# Antibody Fv design against an SH3 domain-containing protein

The target was an SH3 domain-containing protein from Gammaproteobacteria: MRPFTELPVTGNVKTLMSVYARKESPSIFSPVARELFVGSQVVVQGAVVGDAVEGNAHWYRIDEDTYIWAGACTQLDPYPAFPENTRTNWMAVVFDVR

The starting Fv, with heavy (HC) and light (LC) chains each numbered sequentially, was: VH: QVQLQQSGPGLVKPSGTLSLTCAVSGASITDEAIVSWVRQSPGRGLEWIGGIDQDGDTYYSPSLKSRVTMSVDQPKNQFSLHLTSVTAADTAVYYCARFDQSNAYWGQGTLVTVSS VL: DIQLTQSPSSLSVSVGDRVTITCRASQAFGPSLAWYQQKPGKAPKLLLYAASKLQSGVPSRFSGSGSGTDFTLTISSLQPEDFATYYCQHEGLAWFFGGGTKVEIK

The predicted pose of the binder on its target:
Amino acid sequence: MRPFTELPVTGNVKTLMSVYARKESPSIFSPVARELFVGSQVVVQGAVVGDAVEGNAHWYRIDEDTYIWAGACTQLDPYPAFPENTRTNWMAVVFDVR
Amino acid sequence: QVQLQQSGPGLVKPSGTLSLTCAVSGASITDEAIVSWVRQSPGRGLEWIGGIDQDGDTYYSPSLKSRVTMSVDQPKNQFSLHLTSVTAADTAVYYCARFDQSNAYWGQGTLVTVSS
Amino acid sequence: DIQLTQSPSSLSVSVGDRVTITCRASQAFGPSLAWYQQKPGKAPKLLLYAASKLQSGVPSRFSGSGSGTDFTLTISSLQPEDFATYYCQHEGLAWFFGGGTKVEIK
């Protein structure tokens, strides 16, 4: 069982910028598993609270053990009810991908 | 090496359509890259018009979105800009560009003049 | 939309001067910021990407720093070929440019 609370969600997001996928925990101090290029499609498998980046502590789990900061991604619809319910995000940068 | 070559008319009548094409050599448009059109006019700096990602999704500047269409011709490895209902305010040098993980490549620029 | 505000809009400087140009974003977007140099009649040339990473072939006198909303381009000792206009740019799905900084000979 993971040492942090996760909300089970599924969905697809696209990266709005290059973002590091962090191994083992949703933290900017966790080892980098890989870098995702801007515009990458990503399957979200869980929503967790992790390290705050610019006041936004929302992270997505994207595979068994890998996390990305949600502020670098398009939003899931509906937006997950993260345990600490922080509303800081990149809403002004979201673009229609149709 | 990667090169971007622009083509298209440099003179467009008011209320007409500005049409430009960018041919890419040395790399595929769809290979982990963003391609864009940017313009530059006197009294304004560089202005992003729109872009296309590797999935073929298009993104347009909010100020131009109602008048702009961009497309990719994958067999020719080219992408195009169409801007409708042009006015004198659309007179500018138009650039195509390609950004990958660590490089940006720009076309040579095309001065497009909107004049009767 | 992200707005990028560059300061100053122009500089009058001498060869050998240290030049500092700032770019301030209206919203935080991490280190996804590029710096371009443009000379008259030429397309922009990428100098730095990801806020601080130097493009291949760019002299080491160019450096960049910053994250969040505040970014800086520094030329440690200006050379004659560095007189140009400099632009910051957000390097995401959408591209947003700063207004430019013209670096001119004093």

All structures were predicted, and every verdict on binding was computed from their interfaces rather than measured.

## HC A33F + HC D53W

The first candidate enlarged HC A33 in CDR-H1, which grazed target F37, and HC D53 in CDR-H2, which formed a salt bridge with target K14. Predicted binding was reduced, and the starting design remained the reference. The complex could not be modelled with confidence. Tryptophan cannot replace a carboxylate's attraction to lysine, and either new ring may have crowded the interface.

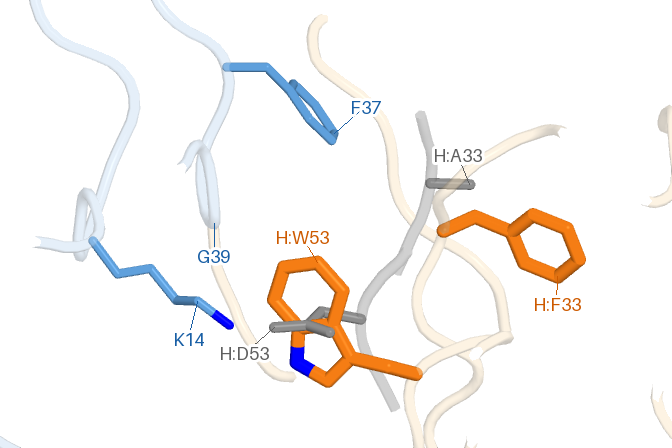
HC A33F + HC D53W laid onto the earlier pose near target K14, F37 and G39, with old side chains gray, new ones orange and target residues blue. Only one of the repeated predictions is pictured each time, with dashes for its possible hydrogen bonds; only those that persist from model to model count as bonds in the text.

## HC D55Y + LC G92H

HC D55 also formed a salt bridge with target K14, while LC G92 in CDR-L3 lay at the edge of contact with target L16 and V38. The candidate had weaker predicted binding and was set aside. No reliable pose emerged, so the cause was uncertain: lost charge pairing was plausible, as was a lack of room for histidine where glycine had been.

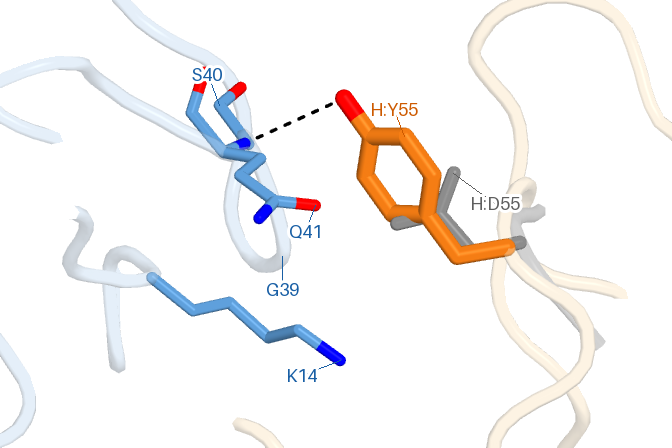
HC D55Y beside target K14, G39, S40 and Q41.

## HC Q101R + LC A94L

In CDR-H3, HC Q101 rested against target F37. LC A94 in CDR-L3 had no persistent target contact. Predicted binding improved, making this candidate the reference.

HC R101 kept the F37 contact and added a hydrogen bond to the backbone of target E35, while LC L94 made no steady contact. The pose shifted, and HC Q54 gained a hydrogen bond to the backbone of target V38. Arginine's long stem and polar tip probably suited an aromatic ring beside an acidic residue, although the two changes were not separated.

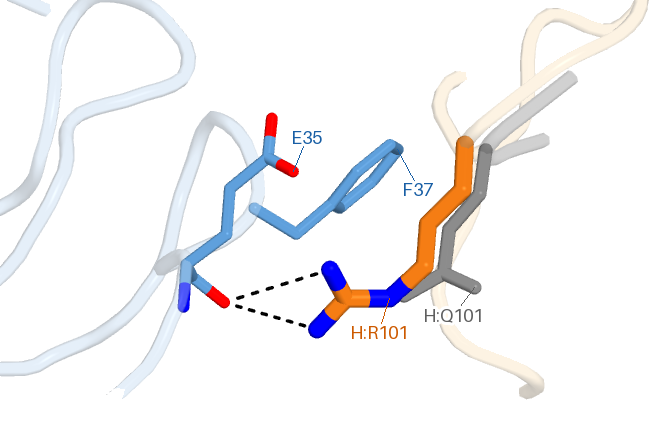
HC Q101R with target E35 and F37.

## LC F29L + LC L93M

LC F29 in CDR-L1 only brushed target M17. LC L93 lay against target K14, L16, V38 and G39, and its backbone was hydrogen-bonded to that of L16. With both replaced, predicted binding was weaker, and the reference stood.

LC M93 preserved the backbone bond but packed only against V38. LC L29 had no steady contact, and the bond from HC Q54 to V38 disappeared. Flexible, unbranched methionine may have filled this surface less well than leucine.

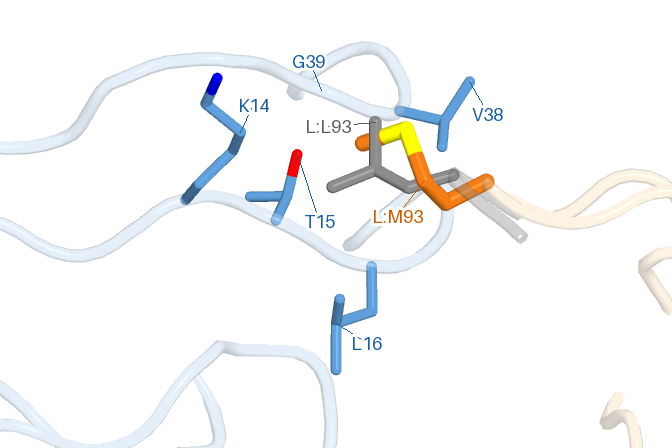
LC L93M among target K14, T15, L16, V38 and G39.

## HC F99Y + LC S32N

HC F99 in CDR-H3 made only marginal contact with target F37 in the reference, as did LC S32 in CDR-L1 with target M17 and S18. The pair of changes gave stronger predicted binding, and both were carried forward.

HC Y99 settled against target F37 and V38. LC N32 lay against M17 and formed a hydrogen bond with the S18 backbone. Both side chains were a little longer than their predecessors, and either may have helped by closing a gap.

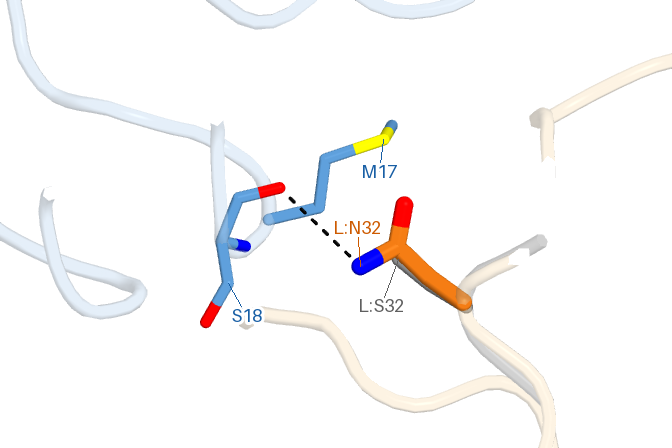
LC S32N near target M17 and S18, with the old binder laid onto the new pose.

## HC I34W + HC R101D

HC I34 in CDR-H1 made a nonpolar contact with target V38, and HC R101 spanned target F37 and the E35 backbone. Predicted binding was greatly reduced, and the candidate was dropped without yielding a trustworthy pose. Aspartate would have brought negative charge toward E35, and tryptophan may have been too large for the space beside V38.

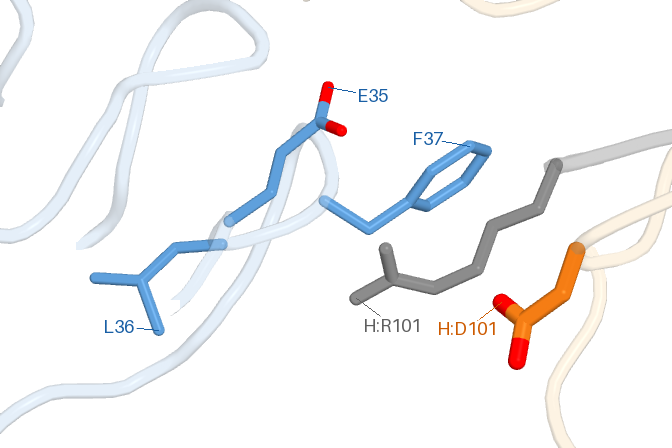
HC R101D with target E35, L36 and F37.

## HC R101L

This candidate changed only HC R101, which contacted target F37 and hydrogen-bonded to the E35 backbone. Predicted binding was much weaker, so arginine stayed.

Leucine lay against both E35 and F37, and HC I34 gained contact with F37, but the hydrogen bond was gone. Nonpolar contact apparently could not compensate for arginine's hydrogen bonding and positive charge beside a glutamate.

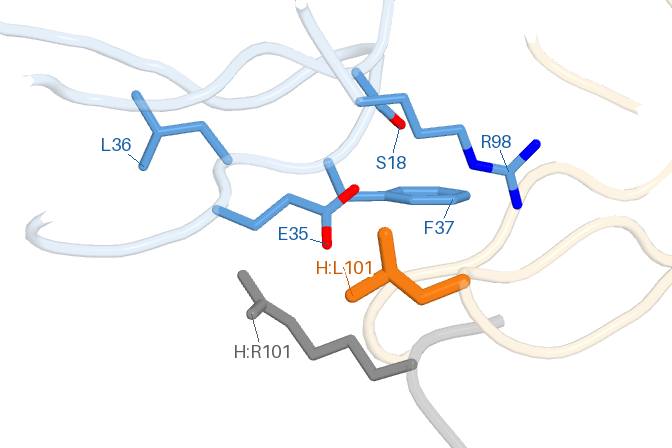
HC R101L with target S18, E35, L36, F37 and R98.

## LC G30L + LC P31T

Neither LC G30 nor LC P31, neighbors in CDR-L1, had a steady contact with the target. Replacing them improved predicted binding and gave a new reference.

LC L30 reached target M17, V19 and W69, and LC N32 gained packing against target S18. LC T31 made no lasting contact. Leucine probably helped by covering a hydrophobic patch that glycine had left bare, though removing proline might also have let the loop adjust.

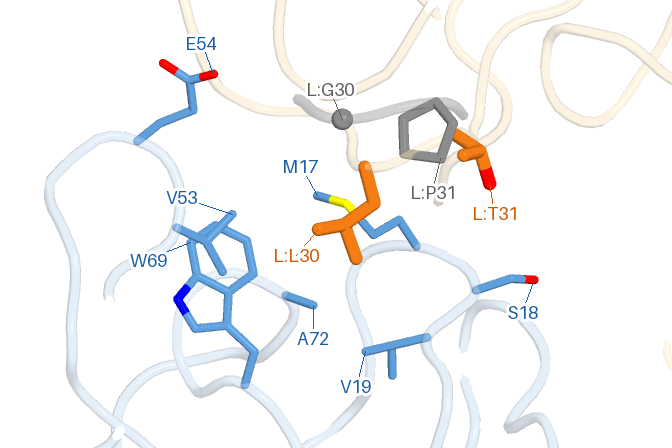
LC G30L + LC P31T near target M17, S18, V19, V53, E54, W69 and A72.

## HC Y99E + HC R101A

In the reference, HC Y99 leaned on target F37 and V38, and HC R101 on F37. Predicted binding was sharply reduced, and neither change was kept.

HC E99 scarcely reached F37. HC A101 still touched it and made a backbone hydrogen bond with target R98. Elsewhere, HC E32 lost its packing with target F37, LC L30 with V19, and LC N32 with S18. A carboxylate likely suited the nonpolar surface poorly, and the charge of HC R101 was lost as well.

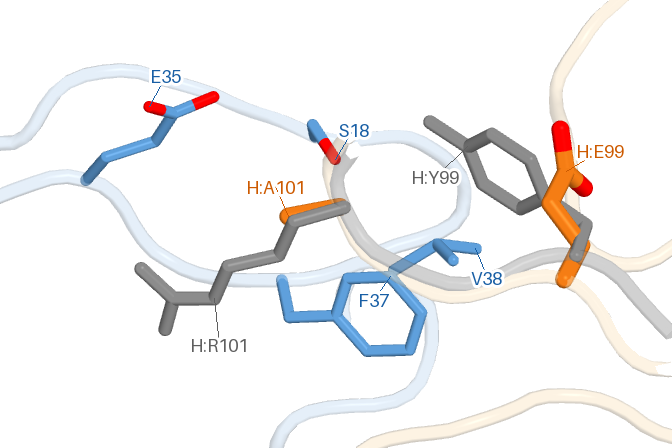
HC Y99E + HC R101A with target S18, E35, F37 and V38.

## HC D100N + LC L30I

HC D100 in CDR-H3 skimmed target F37, whereas LC L30 covered target M17, V19 and W69. These conservative changes weakened predicted binding and were discarded.

HC N100 remained peripheral. LC I30 kept W69 and reached target V53, but gave up M17 and V19. Branching closer to the backbone may have spoiled the fit, although an effect of neutralizing HC D100 could not be excluded.

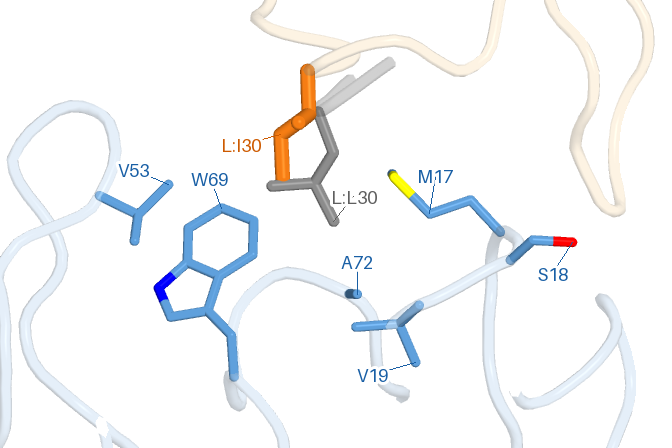
LC L30I with target M17, S18, V19, V53, W69 and A72.

## HC I34E + HC Y59M

HC I34 sat against target V38, and HC Y59 in CDR-H2 lightly touched target K14. The result was far weaker predicted binding, leaving the reference in place. The pose was too uncertain to assign contacts. Burying glutamate against valine would probably have been costly, and methionine lacked the hydroxyl that had bonded to K14 in the starting design.

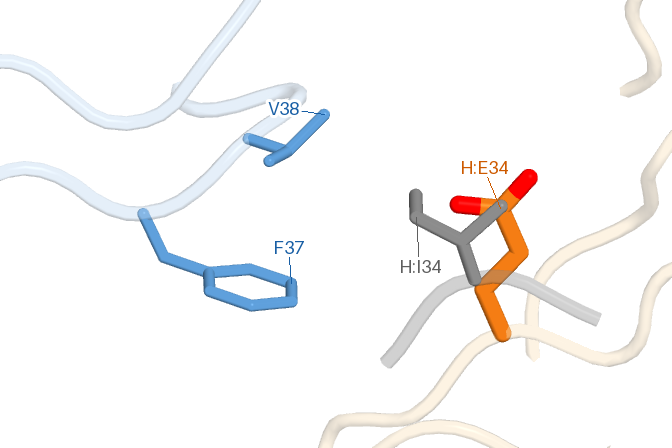
HC I34E laid onto the earlier pose beside target F37 and V38.

## HC Y99S + LC N32D

HC Y99 contacted target F37 and V38, while LC N32 lay against target M17 and S18 and bonded to the S18 backbone. Predicted binding was reduced, and the candidate was not retained.

HC S99 had no steady contact. LC D32 kept the backbone bond and added another hydrogen bond to S18, but lost M17. As the pose shifted, LC L30 gained target S18 and Y20, while HC E32 lost F37 and both HC I34 and HC Q54 lost V38. Weakened contact around F37 and V38 seemingly outweighed the gains.

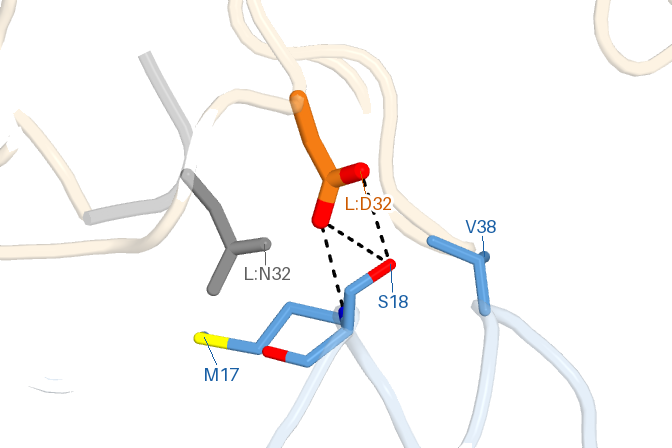
LC N32D with target M17, S18 and V38.

## HC A33S + HC Y99F

This candidate added a hydroxyl to HC A33, at the fringe of target F37, and removed one from HC Y99, which met F37 and V38. Predicted binding came out weaker, so the reference was kept.

HC S33 stayed marginal, and HC F99 contacted only F37. LC L30 lost target V19, and LC N32 its packing against S18. The result was consistent with a preference for tyrosine at HC 99, though serine may have contributed.

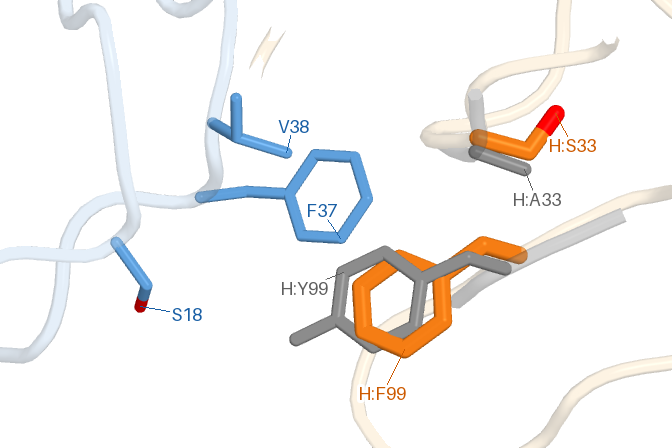
HC A33S + HC Y99F near target S18, F37 and V38.

## HC S102K

HC S102 in CDR-H3 had no regular contact with the target. Predicted binding was essentially unchanged, and serine was retained. Lysine found no steady partner either, suggesting that positive charge in this loop helped only where it could reach the target.

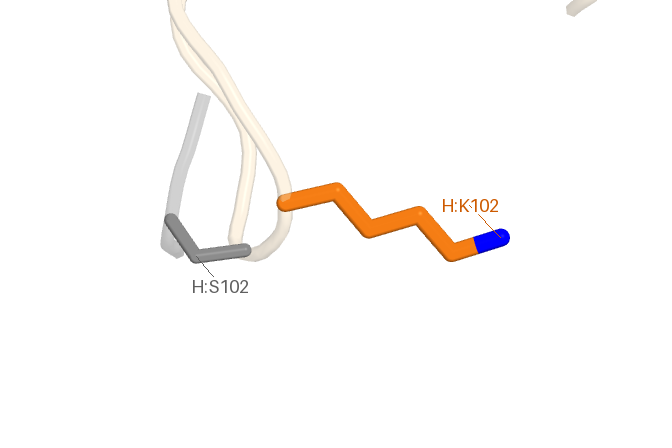
HC S102K, with the old binder laid onto the new pose and no target residue close enough to draw.

## HC D53W + LC N32S

HC D53 was paired with target K14, and LC N32 engaged target M17 and S18, including the S18 backbone. Predicted binding was strongly reduced, and both changes were rejected.

As in the earlier candidate containing HC D53W, no dependable pose was found. Serine at LC 32 had been compatible with a pose in the starting design, so suspicion fell mainly on tryptophan, although it was never tested alone.

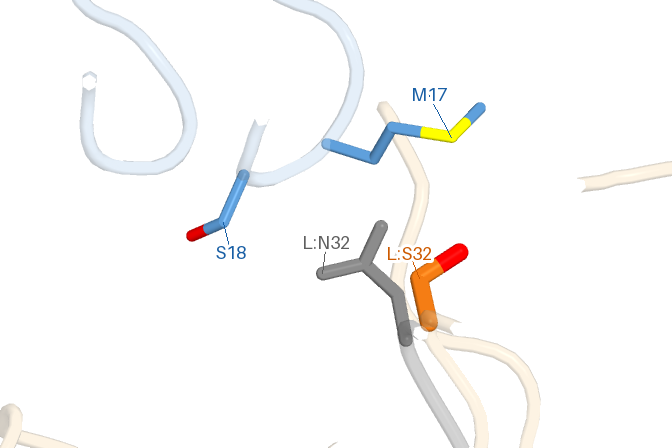
LC N32S laid onto the earlier pose near target M17 and S18.

## LC F29I

LC F29, next to LC L30, made only glancing contact with target M17. Stronger predicted binding followed, and this candidate became the reference. Isoleucine touched M17 just as lightly, so the contacts did not explain the gain. An effect on the shape of CDR-L1 was possible.

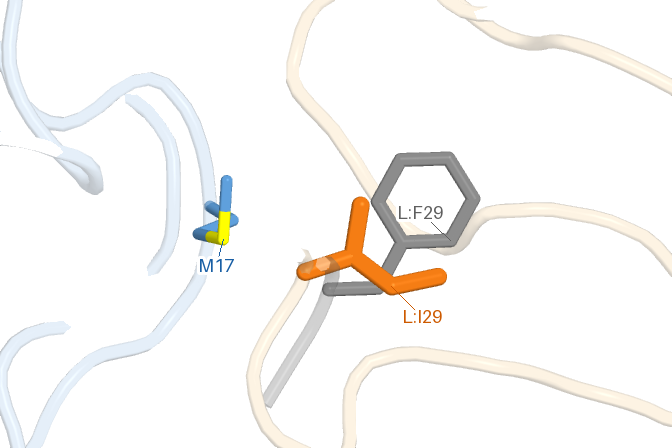
LC F29I beside target M17.

## HC V35I + LC L93I

HC V35 in CDR-H1 had no steady target contact. LC L93 nestled against target L16 and V38 and shared a backbone hydrogen bond with L16. Predicted binding was about the same, and the reference was not replaced.

HC I35 made no steady contact, while LC I93 preserved leucine's interactions and also reached target K14. HC D55 lost a hydrogen bond to target Q41. Either branched side chain appeared acceptable at LC 93.

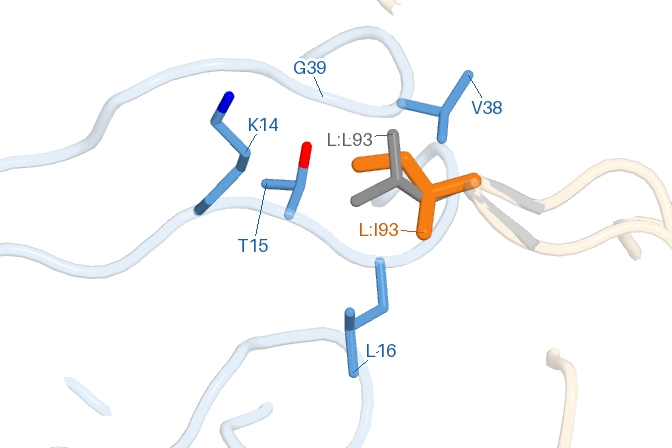
LC L93I among target K14, T15, L16, V38 and G39.

## The resulting design and the target's preferences

The best design combined HC F99Y + HC Q101R with LC F29I + LC G30L + LC P31T + LC S32N + LC A94L. Its interface was modelled with confidence, and its predicted binding was far stronger than at the start.

Its sequence was: VH: QVQLQQSGPGLVKPSGTLSLTCAVSGASITDEAIVSWVRQSPGRGLEWIGGIDQDGDTYYSPSLKSRVTMSVDQPKNQFSLHLTSVTAADTAVYYCARYDRSNAYWGQGTLVTVSS VL: DIQLTQSPSSLSVSVGDRVTITCRASQAILTNLAWYQQKPGKAPKLLLYAASKLQSGVPSRFSGSGSGTDFTLTISSLQPEDFATYYCQHEGLLWFFGGGTKVEIK

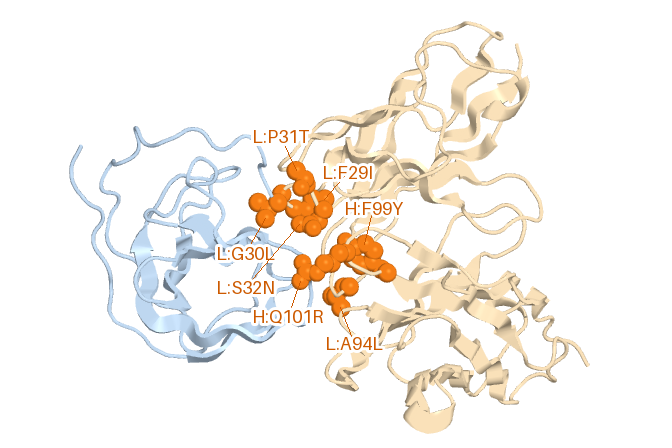
The whole final complex, with the target pale blue, the binder pale orange and side chains that differ from the start as orange spheres.

The predictions favored an acidic cluster around target K14: HC D53, D55 and D57 formed salt bridges, supported by a hydrogen bond from HC Y59. Target F37 and V38 were best served by nonpolar and aromatic side chains, notably HC I34 and HC Y99, with HC Q54 bonding to the V38 backbone. The clearest preference was for arginine at HC 101, which lay against F37 and, in the final model, formed a salt bridge with target E35.

On the light chain, the predictions favored leucine at LC 30 against target M17, V19 and W69, and asparagine at LC 32 for packing and hydrogen bonding at M17 and S18. Leucine or isoleucine suited LC 93, beside target L16 and V38. Isoleucine was preferred to phenylalanine at LC 29, for no evident structural reason.

The predictions argued against losing arginine at HC 101. Less certainly, because these changes came in pairs, they also disfavored aromatic replacements for the aspartates facing target K14, tryptophan or glutamate at HC 34, and small or acidic side chains at HC 99.